Fitting a minibinder to a Telluria phosphotransferase

The surface this binder covers is mostly helical, with alanine, leucine, isoleucine and methionine side chains lying among polar and charged ones. It belongs to a phosphotransferase from the Telluria group, and the sequence shown may be a single domain of that protein.

Target: MTSVPPSPVFHVIDPAVLLEAAAGNQEIALLLSHTYIDSAPATYARLQQGLQLGDFSAIASQSHALKGMTMLIGAKELTSLLQEMEQAARQRQRLALAEQRLTVLYPAVFEEMQLSIAHSTPGNHA

Starting binder: VARLIRILLALPPEFYSIRIRRIRAYLASGKATPETRRQLEEILKELEKADRRYRRRERRRRQ

Folding the sequences together gives this model.
């Protein structure tokens, strides 16, 4: 808990991007934030499996899919990484450094999305 | 709304049903304002159309 009114500071997502896409509709933005939480883990798991198996087709397709999700939530750094991974996979290039970065960045984005939802949900603290 | 529909349709189609279910549940809750209800119904219509196309393509691929 913070010593001041808790206003989340987001370092790896930008909730304003989703709100803008929803034309300022907070109800829709929150609903769609939940769809990220629902969908991203399965896509990420498939991406991880592709990386483990050296399956460049799966890496490219799942990076592309997750990138579309991360764009919606303004996760610019993760979006750029997924773009890099998609391109590298299509060229059958080495992905070890990108994979290492992914294992840090994806969970950070997921945690910030959970915080964003909790902050926006009725009944959280004042 | 048109931009958001475009973004949602670009996501993996196997997840259309999850979004459809969440939207339907929110609409059924009665919590949506009239403006939000109209927007979500427009989104839902496009997602359901795309989901039907996806399921049709899946059946053809499996034949």
């Amino acid at each position: 808990m913070t010593s001041v009114p808790p206003s989340p500071v987001f370092h790896v997502i930008d909730p304003a991007v989703l709100l803008e896409a929803a034309a300022g509709n907070q109800e829709i933005a929150l609903l769609l934030s939940h769809t990220y939480i629902d969908s991203a883990p399965a896509t990420y798991a498939r991406l991880q499996q592709g990386l483990q198996l050296g399956d460049f087709s799966a890496i490219a397709s799942q990076s592309h899919a997750l990138k579309g999700m991360t764009m919606l939530i303004g996760a610019k750094e993760l979006t750029s990484l997924l773009q890099e991974m998609e391109q590298a996979a299509r060229q059958r290039q080495r992905l070890a450094l990108a994979e290492q970065r992914l294992t840090v960045l994806y969970p950070a984005v997921f945690e910030e999305m959970q915080l964003s939802i909790a902050h926006s949900t009725p009944g959280n603290h004042a | 709304v048109a931009r958001l529909i475009r973004i949602l349709l670009a996501l993996p189609p196997e997840f259309y049903s999850i979004r459809i279910r969440r939207i339907r549940a929110y609409l059924a809750s009665g919590k949506a304002t009239p403006e939000t209800r109209r927007q979500l119904e427009e989104i839902l219509k496009e997602l359901e159309k795309a989901d039907r196309r996806y399921r049709r393509r899946e059946r053809r691929r499996r034949q």

The binder has 63 residues. Its first helix lies against target A21 and L32, and the following loop reaches target A65 and G68. Its second helix runs along the target from S39 to E27, and its third sits by target N25, E27 and I28.

Each mutant is made from the incumbent, the best design so far, and judged against it. Nothing here is measured: structures are predicted, and each effect comes from comparing computed interface scores.

Problem: What does I7→K/Y16→Q do, in the binder's first and second helices?

Solution: The pair is predicted to be advantageous and becomes the incumbent. Binder I7 only grazes target L72, whereas K7 rests against target A21, plausibly using the hydrocarbon part of its side chain. Neither residue at position 16 keeps up a contact with the target. Farther away, binder T33 gains a backbone hydrogen bond to target E27. The substitutions arrive together, so neither can claim the credit.

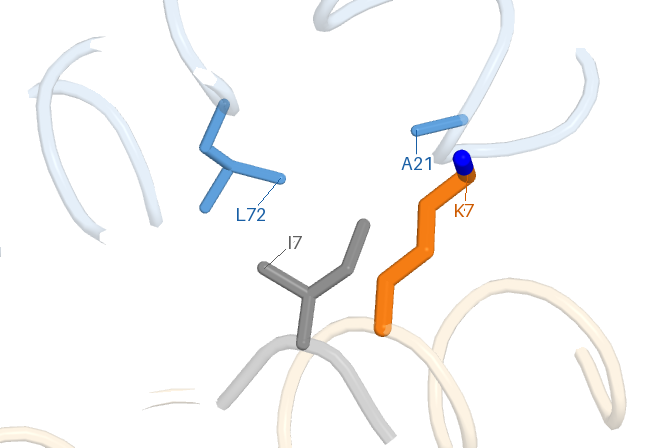
I7→K near target A21 and L72, with the old side chain gray, the new one orange and target residues blue. Each close-up shows one of several predicted models, with close polar atoms joined by dashes; a bond that most other predictions lack is treated as absent in the text.

Problem: How does Y26→E/L40→M, in the second and third helices, fare?

Solution: It scores below the incumbent. Binder Y26 hydrogen-bonds to target E27 and lies against target L31. Glutamate does neither, and brings a negative charge near an acidic residue. Binder M40 keeps leucine's contact with target I28 but not with L31. Both substitutions thus withdraw from the same target leucine, which may explain the decline.

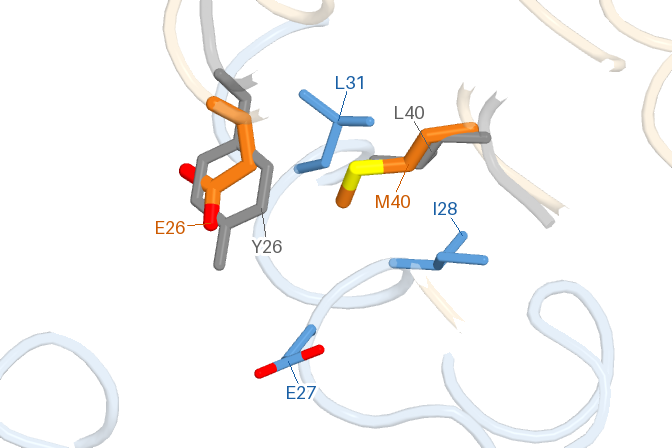
Y26→E/L40→M with target E27, I28 and L31.

Problem: What follows from R3→E/L4→Q in the first helix?

Solution: This mutant is predicted to be deleterious. Reversing the charge of binder R3 removes its salt bridge to target E20. Binder L4 sits against target A21 and L32, while the polar Q4 moves over to target A22 and A23. Binder L11 picks up target L72, but binder Q39 loses its hydrogen bond to target N25. Either substitution could be responsible.

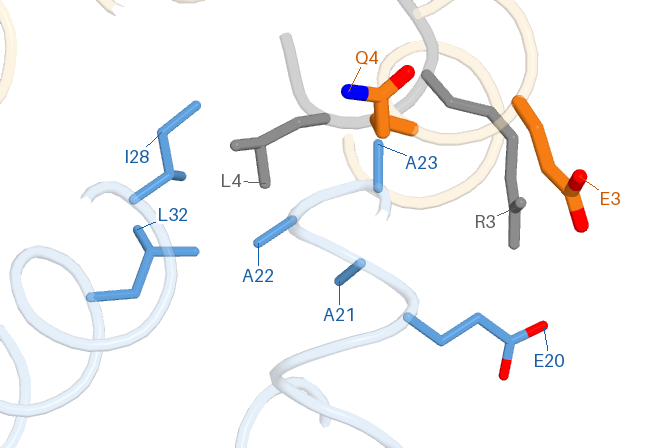
R3→E/L4→Q with target E20, A21, A22, A23 and L32.

Problem: What about P12→F/I23→A, in the first loop and second helix?

Solution: The combination is predicted to be damaging. Binder F12 trades proline's contact with target A65 for target H64, K67, G68 and M71, while shortening binder I23 leaves target L31 almost out of reach. Binder L4, K7 and L11 also lose packing. The ring's new contacts apparently fail to repay what is lost elsewhere.

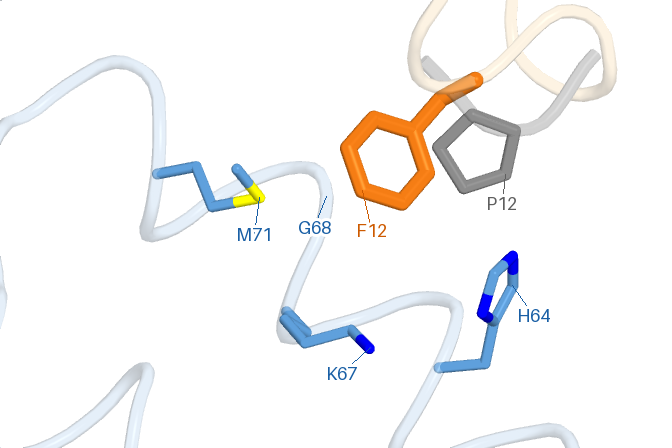
P12→F with target H64, K67, G68 and M71, the old binder overlaid on the new pose.

Problem: How does T36→H in the third helix compare?

Solution: It scores far below the incumbent. Binder T36 hydrogen-bonds to target N25 and E27 and nestles against the latter. Histidine engages only N25, and nearby binder T33 loses its hydrogen bonds to E27 as well. The likely lesson is one of shape: a small hydroxyl side chain fits this polar corner in a way that a larger ring cannot.

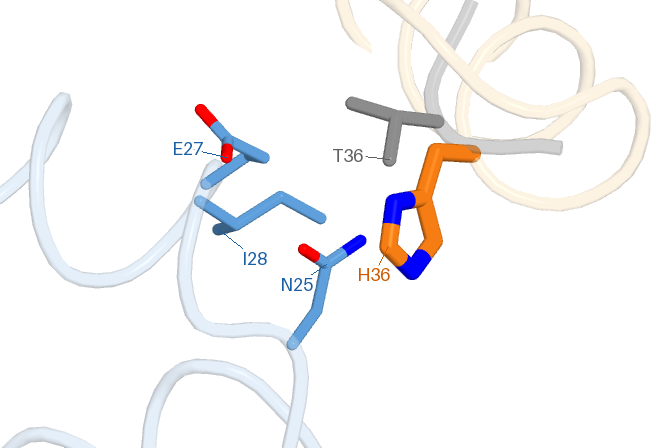
T36→H with target N25, E27 and I28.

Problem: What is the effect of L8→F/R22→H, in the first and second helices?

Solution: The effect is predicted to be deleterious. Binder position 8 touches target L32 either way. Binder R22 stretches across target L31, H34 and T35 and forms a salt bridge with target D38. The shorter, largely uncharged histidine reaches only T35 and D38, with a hydrogen bond replacing the bridge. Binder L4 also comes off target A21 and L32, so the blame cannot be assigned to one site.

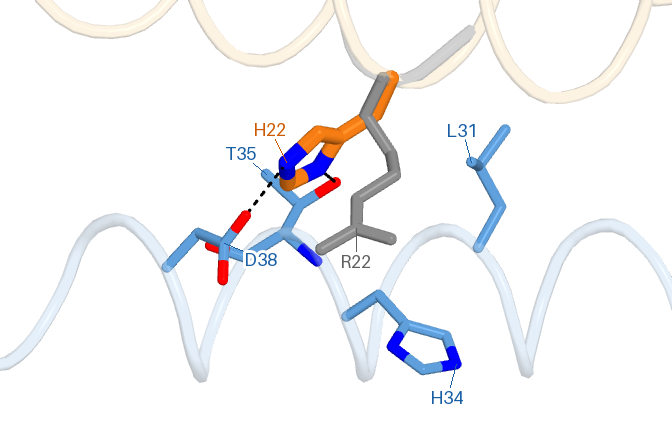
R22→H with target L31, H34, T35 and D38.

Problem: What does A32→L do in the loop before the third helix?

Solution: It scores below the incumbent. Alanine and leucine both merely brush target E27, so the local contacts do not explain the result. Elsewhere, binder L4 and K7 leave target A21 and binder R22 leaves target T35, which suggests an indirect effect on how the binder sits.

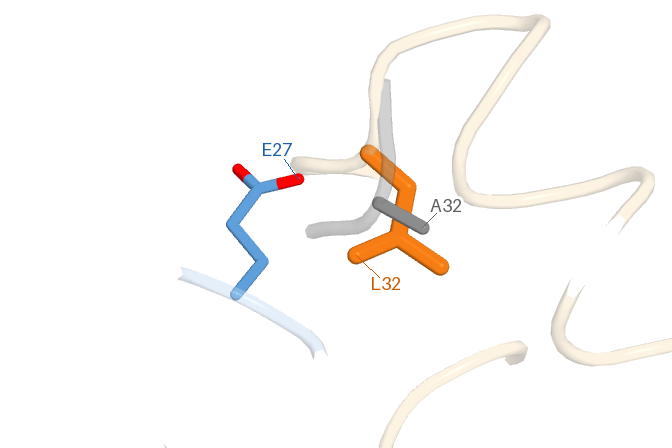
A32→L beside target E27.

Problem: How does the first helix respond to L4→F?

Solution: The substitution is predicted to be damaging. Leucine contacts both target A21 and L32, whereas phenylalanine retains only L32. Because this substitution is made alone, it suggests that being hydrophobic is not enough here, and that a branched side chain fits better than a flat ring.

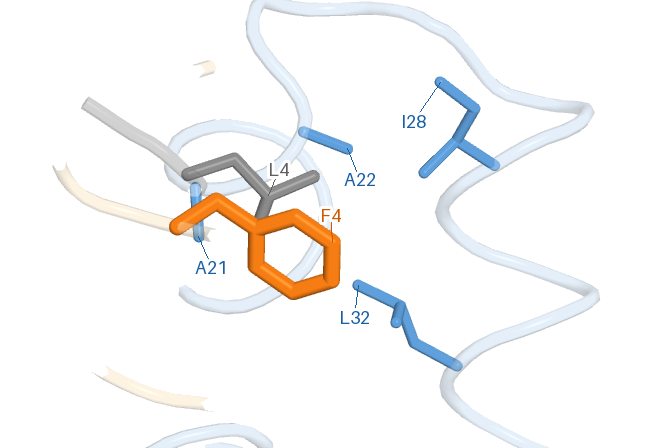
L4→F with target A21, A22, I28 and L32.

Problem: What happens with A32→G, back in the second loop?

Solution: Glycine is predicted to be tolerated, and the incumbent stays. Alanine's glancing contact with target E27 disappears, as do the hydrogen bonds to E27 from binder T33 and T36. Those bonds therefore seem dispensable in this setting, and their loss alone probably does not account for the result with T36→H.

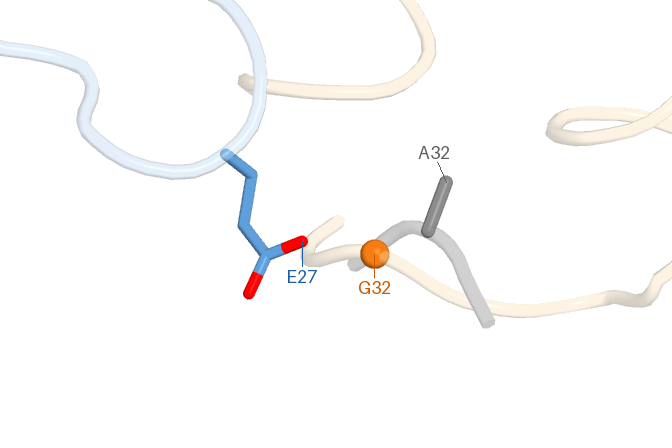
A32→G beside target E27.

Problem: Where does R19→L, in the second helix, leave the design?

Solution: It is predicted to be strongly beneficial, and this mutant becomes the incumbent. Binder R19 touches only target T35, while leucine also reaches target L32. Binder F15 and I18 close onto T35 too, although binder K7 loses target A21 and binder R22 loses target L31 and T35. A compact nonpolar side chain probably suits this patch because it covers a leucine and a threonine's methyl group without burying a charge.

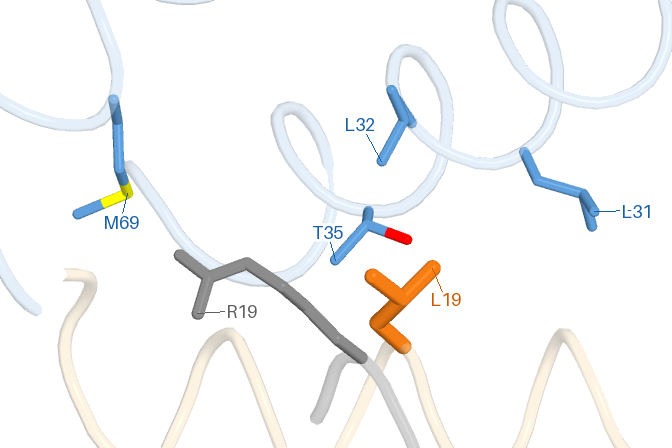
R19→L with target L31, L32, T35 and M69.

Problem: How does L19→M compare at the same position?

Solution: Methionine is predicted to be neutral, so leucine remains. It preserves the contacts with target L32 and T35 and adds target L31, while binder K7 finds target L72. The site appears to accept either medium-sized nonpolar side chain, and the extra contacts bring no clear gain.

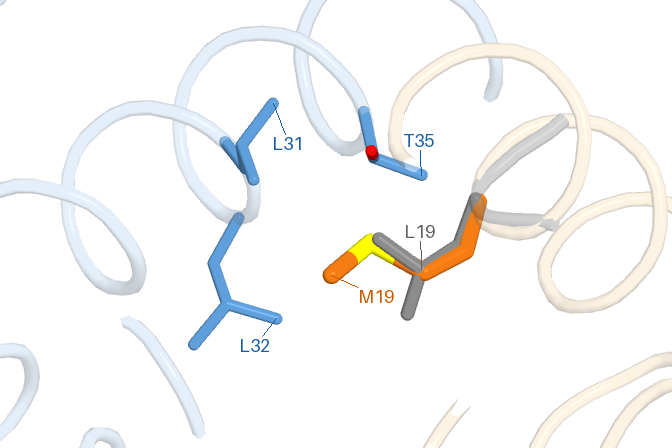
L19→M with target L31, L32 and T35.

Problem: What comes of Q39→H in the third helix?

Solution: It scores about level with the incumbent and is not carried forward. Binder Q39 hydrogen-bonds to target N25 and leans on target I28, whereas histidine only skims them. The glutamine's contacts look tidy, but they seem to contribute little.

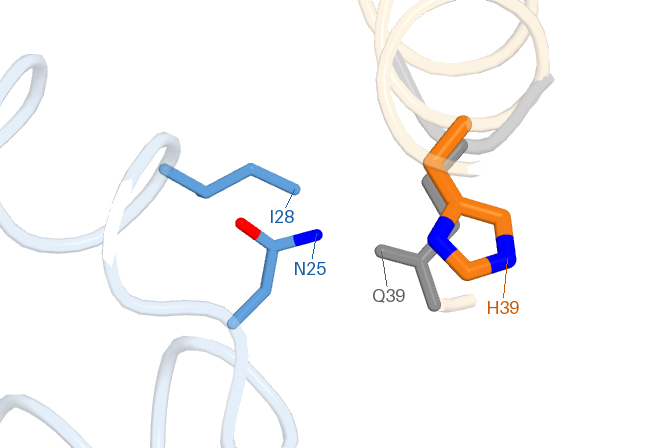
Q39→H with target N25 and I28.

Problem: What does R22→K/T33→A do, in the second helix and the loop after it?

Solution: The pair is predicted to be tolerated, leaving the incumbent in place. Binder K22 keeps arginine's salt bridge to target D38 and its contact with target H34, and adds packing against T35 and D38. Binder A33 has no hydroxyl but hydrogen-bonds to target E27 through its backbone. Each replacement plausibly preserves enough of the original role.

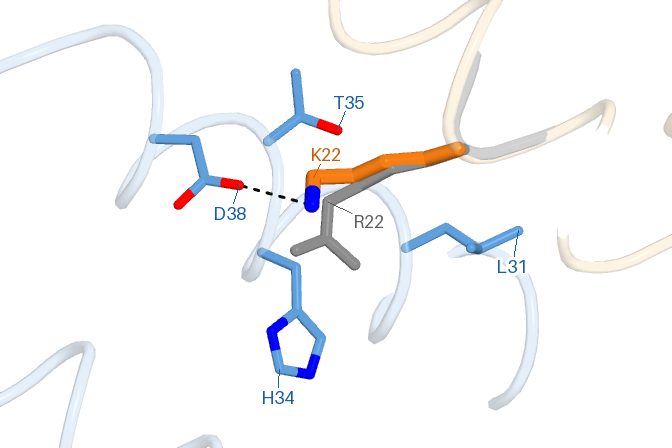
R22→K with target L31, H34, T35 and D38.

Problem: How does L4→R/L19→Y, in the first and second helices, fare?

Solution: This mutant is predicted to be severely damaging, and the binder shifts on the target. Binder R4 abandons target A21 and L32 for target A23. Binder Y19 keeps target L32 and T35 and extends to L72. New contacts form along the first helix and loop, but binder F15 and I18 lose T35, and binder E14 loses its salt bridge to target R46. Charge at one site, bulk at the other, or both could be the cause.

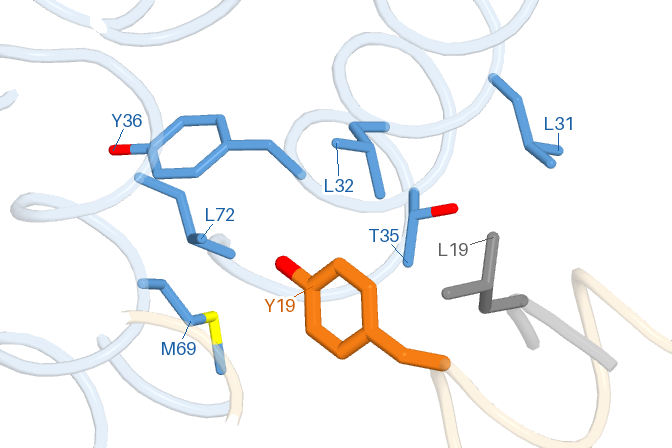
L19→Y with target L31, L32, T35, Y36, M69 and L72.

Problem: What is the effect of E14→P, near the start of the second helix?

Solution: It is predicted to be neutral and is not kept. Proline gives up the salt bridge to target R46 and makes no lasting contact of its own. The bridge may be worth little because water competes for both charges, and proline is often accommodated in the first turn of a helix.

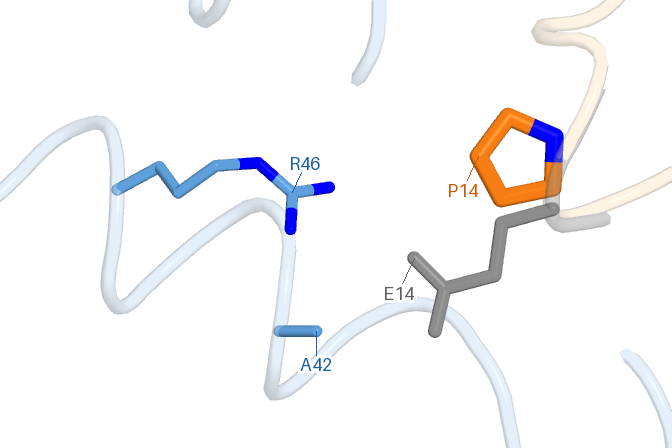
E14→P with target A42 and R46.

Problem: What about P12→A/E14→A, where the first loop meets the second helix?

Solution: This mutant scores about the same as the incumbent, which stays. Binder P12 rests on target A65 and M69, while alanine hardly reaches A65. Binder A14 cannot pair with target R46. Neither original side chain appears essential at this end of the interface.

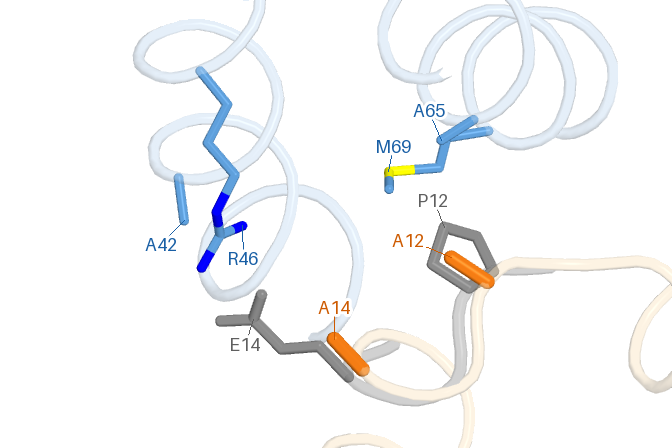
P12→A/E14→A with target A42, R46, A65 and M69.

Problem: What does L19→Y do by itself in the second helix?

Solution: It scores far below the incumbent. Tyrosine again adds target L72 to leucine's contacts with L32 and T35, and again binder F15 and I18 come away from T35. The bridge from binder E14 to target R46 also breaks, but losing that is tolerated in other mutants. The likelier cause is a bulky, polar-tipped ring that displaces its neighbours. Tyrosine is thus enough for a large predicted loss without L4→R.

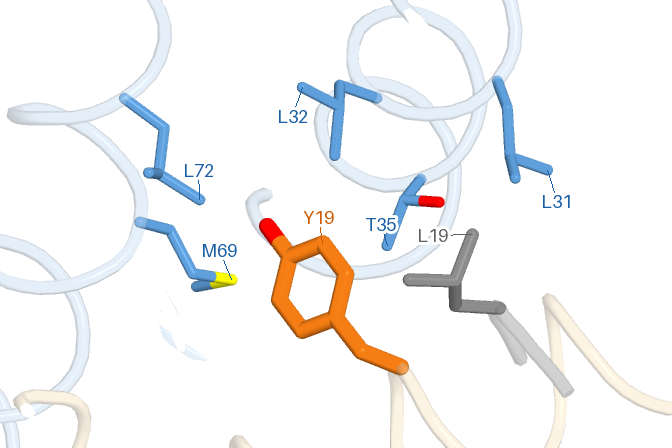
L19→Y with target L31, L32, T35, M69 and L72.

The best design overall carries I7→K/Y16→Q/R19→L. It scores far above the starting binder, and its interface is predicted with confidence.

Final binder: VARLIRKLLALPPEFQSILIRRIRAYLASGKATPETRRQLEEILKELEKADRRYRRRERRRRQ

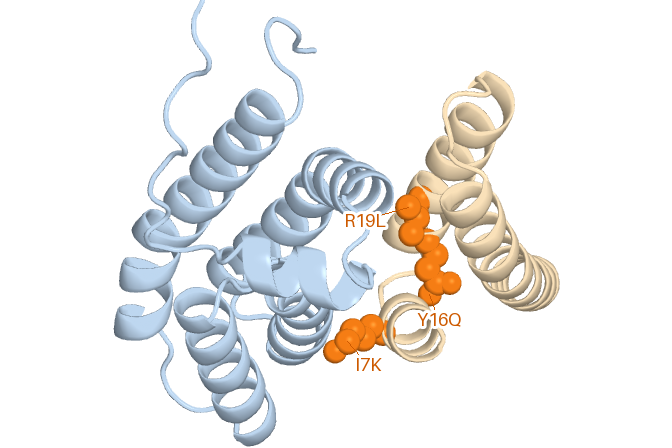
The whole final complex, with the target pale blue, the binder pale orange and side chains that differ from the start as orange spheres.

For this target, the predictions favor close nonpolar packing around target L32 and T35. Binder position 19 does best with leucine or methionine, with binder F15 and I18 joining it on T35, and both arginine and tyrosine fare far worse. Binder position 4 favors leucine against target A21 and L32. Binder Y26, I23 and L40, which cover target L31, also look worth keeping, though they are changed only in paired substitutions.

Around that core, the predictions favor a small polar threonine at binder position 36, facing target N25 and E27, and probably a long positive side chain at position 22, facing target D38. Binder positions 14, 33 and 39 accept the replacements tried, as do 12 and 32 when the replacement is small. The main things to avoid are aromatic rings at binder positions 4, 19 and 36, leucine at 32, and a charged side chain in the middle of the nonpolar patch.